# A minibinder interface on a curculin-like lectin family protein

The target was a curculin-like lectin family protein from Pentapetalae, or possibly one domain of it. Its site combined helical and loop residues, with hydrophobic side chains lying among charged ones.

Target sequence: MTDCNDTGKSSWPELVGINSQVAAHIIAKENPKVSVQIVKEGIMVTMDFRCDRVRVWVDKYGIVKMMPQIG

Starting minibinder, 92 residues: SKLMQKVIDEIIKELKKELGKKFLSDASRAFINIVRLNKGDEEKQIERLKDLLVGAFEASGIPDKYSDKEVRKMARVVLRVTKKVLKKLLGE

The two are predicted to dock like this:
């Protein structure tokens, strides 16, 4: 089951291209039910899905590369 | 892209002029994103810009420096400047 029960806001397309620390703060503020994980591009991660996690993919400069979303 | 960076730089330049302070450049791409994602819905653009500004101030260690009313006024200035620059440089 990929659906999450009432997780609130689930994606942050507006945050692509900004500083990752600012993005992480905003994500945590707007959905206090998720944990934010900063992930550098090229790092291997698990292929599982979680309703309580937002991965923020960043380049080597700490800039958000991908739309942050629950997963 | 070089063109998008020129847009961002111009927005920052105008915001410094309008608001009288060095503005948080780390969030300026989000101004463009919010305006584009919510085209045609000015109230949502303002509300999302207000929320973004609050979050950016908090992340920068200056929570509560500005009242909600002041931040909403800032959001209106950000909206006007962002729309102006997008139209001027990108024809949007």
């Amino acid at each position: 089951m990929t659906d999450c029960n009432d997780t609130g806001k689930s994606s942050w397309p507006e945050l692509v291209g900004i500083n990752s620390q600012v993005a992480a703060h905003i994500i945590a503020k707007e959905n206090p039910k998720v944990s934010v994980q900063i992930v550098k591009e090229g790092i291997m991660v698990t292929m599982d899905f979680r309703c309580d996690r937002v991965r923020v993919w960043v380049d080597k400069y700490g800039i958000v590369k991908m739309m942050p979303q629950i997963g | 892209s070089k063109l998008m960076q020129k847009v961002i730089d111009e927005i920052i330049k105008e915001l410094k002029k309008e608001l009288g302070k060095k503005f948080l450049s780390d969030a300026s791409r989000a101004f463009i994103n919010i305006v584009r994602l919510n085209k045609g819905d000015e109230e949502k653009q303002i509300e999302r810009l207000k929320d973004l500004l609050v979050g950016a101030f908090e992340a920068s260690g200056i929570p509560d420096k500005y009242s909600d009313k002041e931040v909403r006024k800032m959001a209106r200035v950000v909206l006007r400047v962002t729309k102006k620059v997008l139209k001027k440089l990108l024809g949007e």

All structures and binding effects described here came from computational prediction, and none was measured.

Initially, the binder's second helix met target Pro13, Glu14, Val16, Gly17 and Asn19. Its third helix lay against target Val22, His25 and Lys29 and also formed salt bridges with Glu14 and Glu30. Each mutant was made from, and compared with, the best design so far, termed the baseline.

## The two contacting helices

The first mutant combined Ala27Glu in the second helix with Ser60Lys in the third. Ala27 had grazed target Ile18, while Ser60 had no consistent contact. Predicted binding improved greatly, and both replacements entered the baseline. Glu27 only brushed target Ile18 and Val22, and Lys60 found no regular partner, so the contacts did not explain the gain.

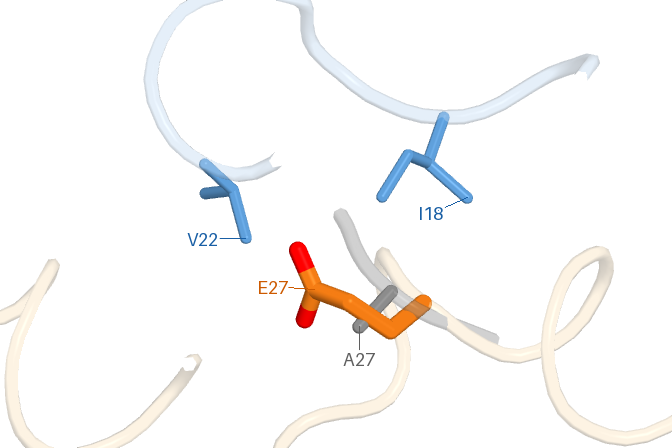
Ala27Glu beside target Ile18 and Val22, with the old side chain gray, the new one orange and target residues blue. Dashes in these pictures mark polar contacts in a single prediction; the text follows the consensus of the predictions, so the two can differ.

Gly55Val and Glu58Ile altered the third helix. Gly55 had lightly touched target His25 and Ile26, while Glu58 lay against His25 and Lys29, forming a hydrogen bond and a salt bridge, respectively. This sequence was predicted to bind much more loosely, and no reliable pose emerged. Isoleucine can form neither polar bond, a plausible cost, although valine may also have contributed.

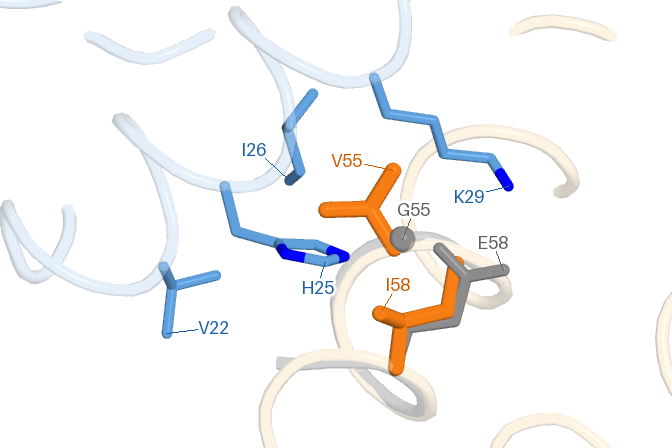
Gly55Val and Glu58Ile laid onto the baseline pose, with target Val22, His25, Ile26 and Lys29.

Glu58Gln changed the same glutamate, alongside Ala59Leu, whose alanine had rested on target Val22 and His25. Modelled engagement faded sharply, leaving the binder's placement uncertain. Glutamine lacks the charge to pair with target Lys29, and leucine may have been too bulky.

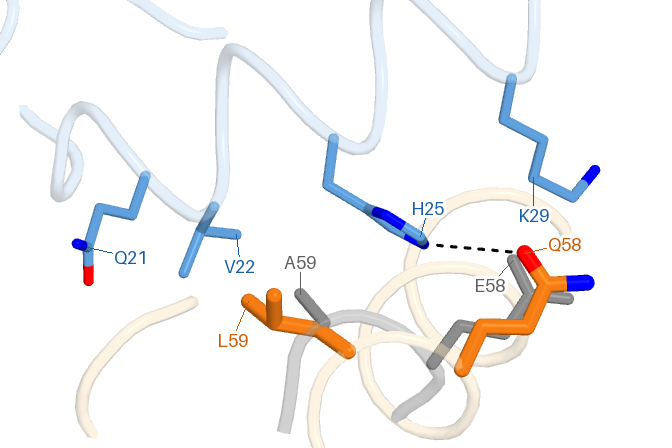
Glu58Gln and Ala59Leu near target Gln21, Val22, His25 and Lys29.

Arg29Ile, at a second-helix residue lying against target Gly17, was paired with Gly55Val. Together they greatly weakened the predicted association. Ile29 reached target Gly17 and Ile18, Val55 met His25, Ile26 and Lys29, and binder Leu52 settled against Ile26. However, binder Glu58 lost its hold on His25, as did Ala59 on Val22. Added bulk at position 55 may have displaced the third helix, consistent with both mutants containing Val55.

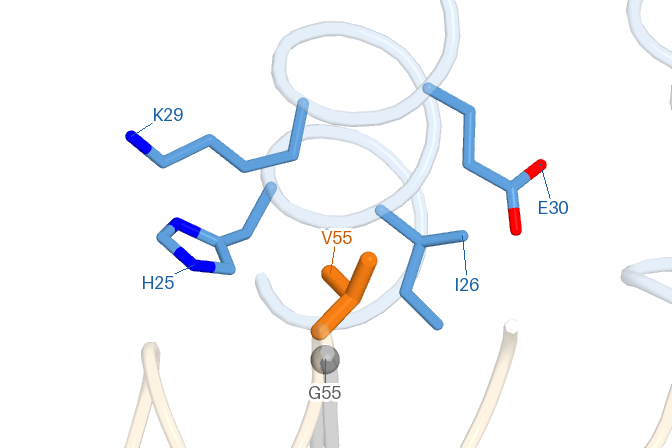
Gly55Val among target His25, Ile26, Lys29 and Glu30.

Glu27Arg reversed a charge at the margin of target Ile18 and Val22, while Leu37Met changed a second-helix residue resting on Pro13 and Glu14. The prediction was a large loss in affinity. Without a dependable pose, neither the charge reversal nor methionine's greater flexibility could be singled out.

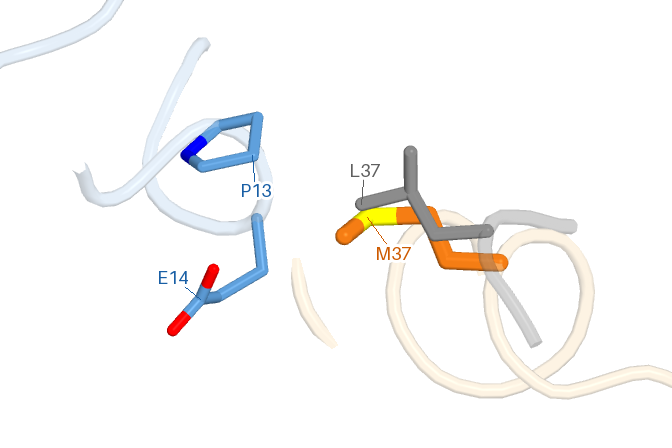
Leu37Met beside target Pro13 and Glu14.

Ile34Val shortened a second-helix contact with target Glu14, and Leu52Arg replaced a third-helix residue that skimmed Leu15 and Ile26. Computed binding deteriorated severely, and the complex had no convincing arrangement. A charge beside those hydrophobic residues may have been costly, as may the smaller side chain at position 34.

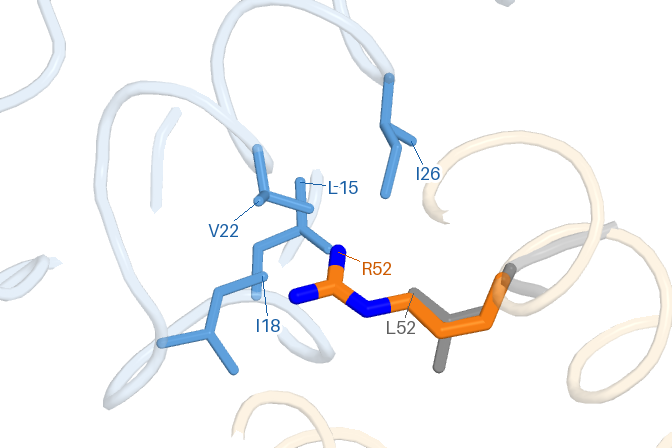
Leu52Arg superimposed on the baseline pose, with target Leu15, Ile18, Val22 and Ile26.

## The Gly17 loop, the His25 helix and the supporting scaffold

Arg29Pro alone replaced the binder arginine lying against target Gly17. The resulting sequence was predicted to bind more tightly and became the baseline. Pro29 retained that contact and added target Ile18. Its compact, rigid ring may have suited the loop surface or steadied this part of the binder's helix.

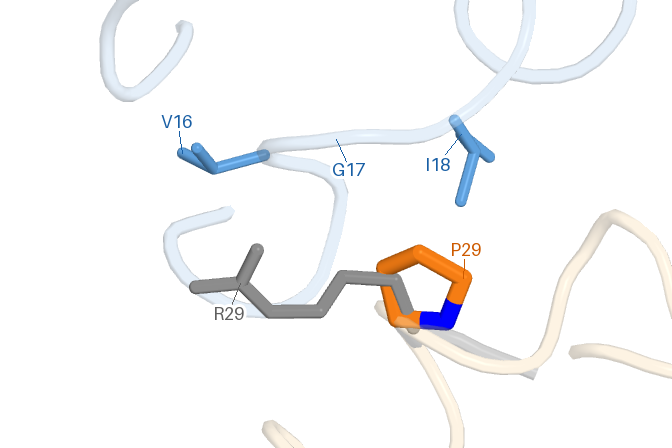
Arg29Pro beside target Val16, Gly17 and Ile18.

Glu58Gln was then combined with Ala59Asp, changing the binder pair that covered target Val22, His25 and Lys29. Predicted engagement fell steeply, with no trustworthy pose. Moving the negative charge along by one residue probably sacrificed the salt bridge while placing a carboxylate against hydrophobic Val22.

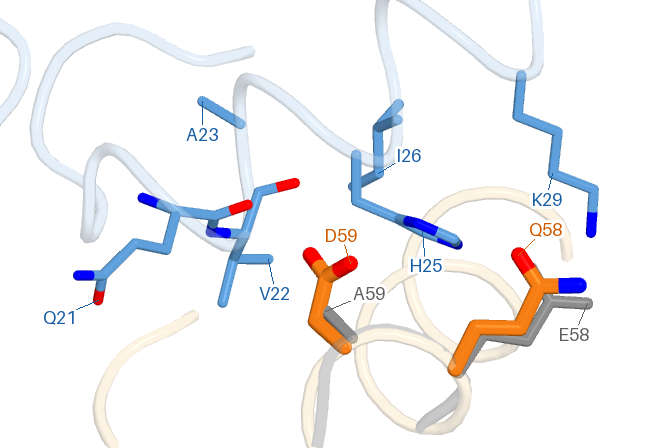
Glu58Gln and Ala59Asp laid onto the baseline pose, with target residues including Val22, His25 and Lys29.

Ser28Ala in the second helix and Val78Ala in the fourth affected residues without persistent target contacts. The pair strengthened the modelled association and was carried forward. Neither alanine engaged the target consistently, and binder Pro29 lost its packing against target Ile18. An effect on the binder's own fold was possible, since alanine favors helices, but the contacts offered no explanation.

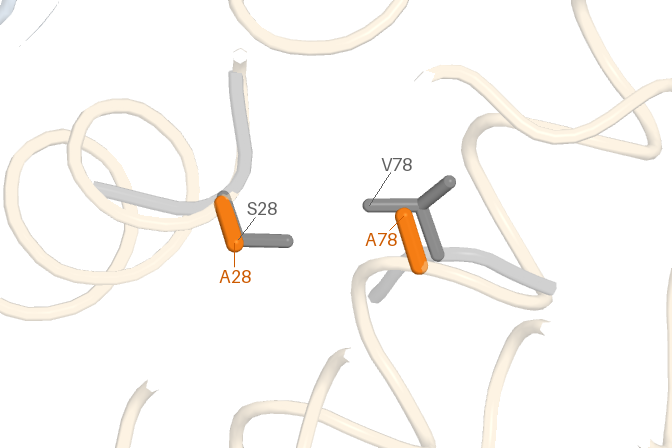
Ser28Ala and Val78Ala, with no target residue near enough to be drawn.

## The surfaces around target Pro13 and Val22

Leu37Phe enlarged the residue against target Pro13 and Glu14, while Gly55Pro replaced the glycine bordering His25 and Ile26. A large loss in affinity was predicted. Phe37 kept only Pro13, Pro55 pressed against Ile26, and binder Pro29 regained Ile18. Proline may have distorted the third helix, though the aromatic ring could have shared the cost.

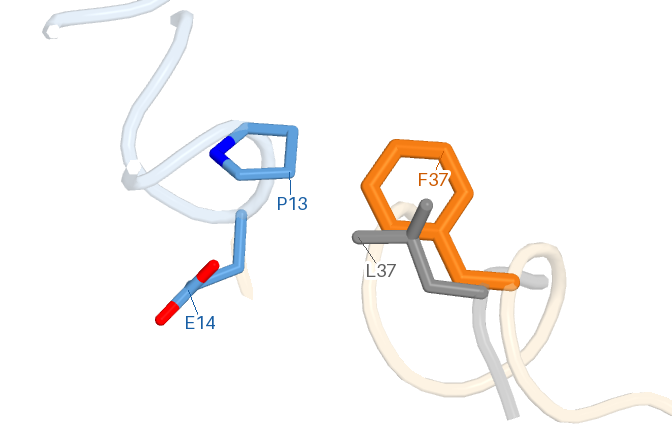
Leu37Phe in the double mutant, beside target Pro13 and Glu14.

Asn33Val came with Ala56Asp. In the second helix, Asn33 had lain against target Glu14 and hydrogen-bonded to the backbone of Glu14 and Val16; in the third, Ala56 had grazed Val22 and Ile26. Predicted binding worsened greatly, and the binder could not be placed reliably. Valine's side chain cannot make those bonds, and aspartate probably suited the hydrophobic patch poorly.

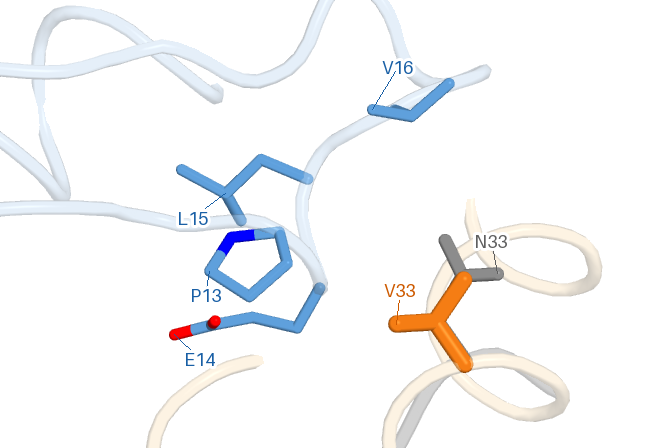
Asn33Val overlaid on the baseline pose, with target Pro13, Glu14, Leu15 and Val16.

Leu37Phe was also examined alone at the contact with target Pro13 and Glu14. This sequence bound more loosely in the prediction. Phe37 preserved both contacts, suggesting that leucine's shape simply fitted better. The milder loss here implied that Gly55Pro had added to the earlier penalty.

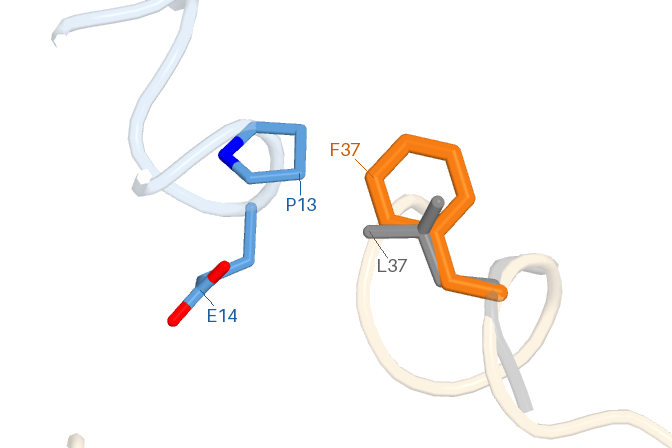
Leu37Phe as a single replacement, beside target Pro13 and Glu14.

Leu52Tyr and Ala59Val enlarged a leucine just reaching target Leu15 and Ile26 and an alanine seated on Val22 and His25. Computed engagement diminished greatly. Tyr52 spread across target Leu15, Ile18, Val22 and Ile26, and Val59 added Gln21, but binder Glu58 no longer lay against Lys29. The broader contact may have come at the expense of the helix's fit.

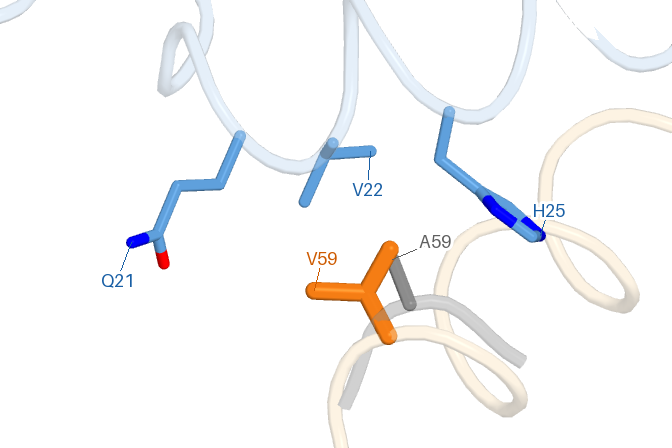
Ala59Val near target Gln21, Val22 and His25.

Ala56Ser and Ala59Ile changed the alanine skirting target Val22 and Ile26 and the one resting on Val22 and His25. They weakened the predicted association. Ser56 brushed only Val22, whereas Ile59 retained both partners. Either polarity at position 56 or bulk at 59 could have been responsible.

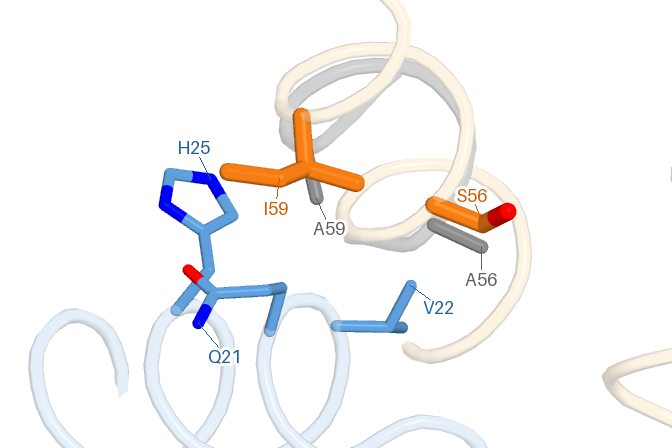
Ala56Ser and Ala59Ile near target Gln21, Val22 and His25.

## The polar contacts around target Glu14

Pro29His replaced the ring against target Gly17, and Asn33Gln lengthened the side chain bonded to the backbone of Glu14 and Val16. The expected result was a large drop in affinity, with no well-defined pose. Glutamine retained an amide but may have held it too far out for those bonds; the loss of proline could also have mattered.

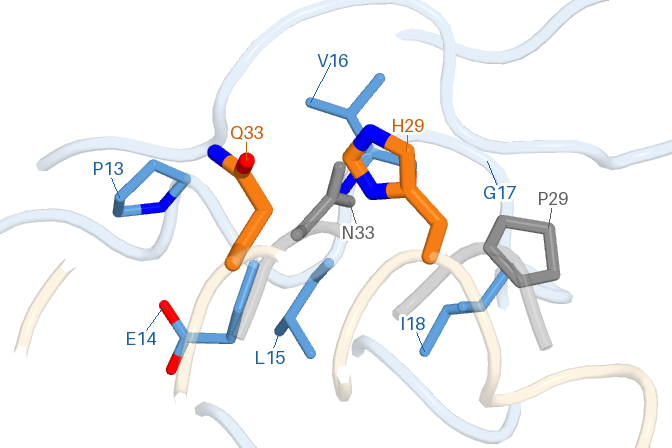
Pro29His and Asn33Gln along the target segment from Pro13 to Ile18.

Ala30Gly in the second helix accompanied Arg48Leu in the third. Ala30 had lightly touched target Glu14 and Ile18, while Arg48 formed salt bridges with Glu14 and Glu30 despite the nearby positive charge of Lys9. Modelled binding deteriorated sharply. Gly30 kept the faint contacts, but Leu48 had no lasting partner. Losing the salt bridges was a likely cause, although glycine may also have loosened its helix.

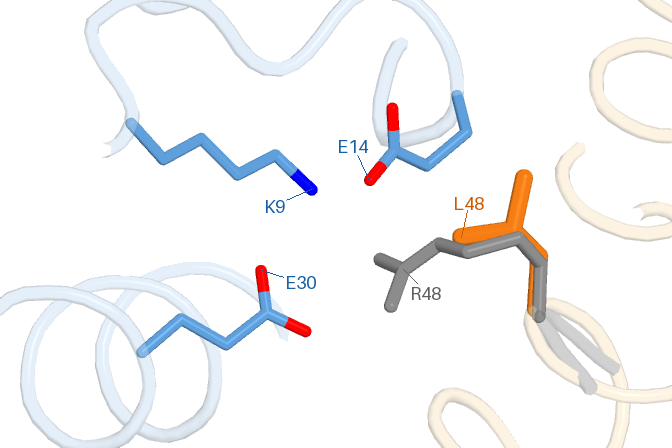
Arg48Leu with target Lys9, Glu14 and Glu30.

## What the target favored in a binder

The best design carried Ala27Glu, Ser28Ala, Arg29Pro, Ser60Lys and Val78Ala. Its interface was modelled with confidence, and its predicted binding was far better than that of the starting design.

Final sequence: SKLMQKVIDEIIKELKKELGKKFLSDEAPAFINIVRLNKGDEEKQIERLKDLLVGAFEAKGIPDKYSDKEVRKMARVALRVTKKVLKKLLGE

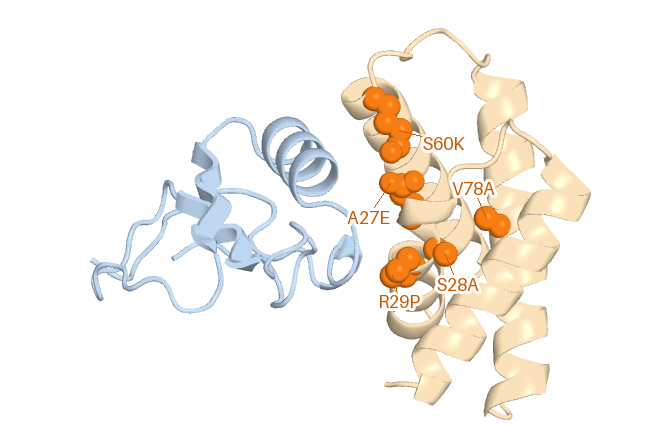
The final complex, with the target pale blue, the binder pale orange and side chains differing from the start as orange spheres.

The predictions favored preserving the binder's polar anchors: Asn33 for the backbone of target Glu14 and Val16, positive Arg48 for Glu14 and Glu30, and negative Glu58 for His25 and Lys29. Around these, they favored proline at binder position 29 against target Gly17, aliphatic Ile34 and Leu37 at the Pro13–Glu14 surface, and small Ala59 against Val22 and His25. Only the preferences at positions 29 and 37 were isolated by single replacements; the others were inferred from pairs.

The changes to avoid, by the same predictions, were removing those anchors, placing phenylalanine at position 37, and adding bulk or charge at binder positions 52, 55, 56 and 59, even where new contacts formed. Apart from Pro29, the computed gains came from the edge of the interface or beyond it.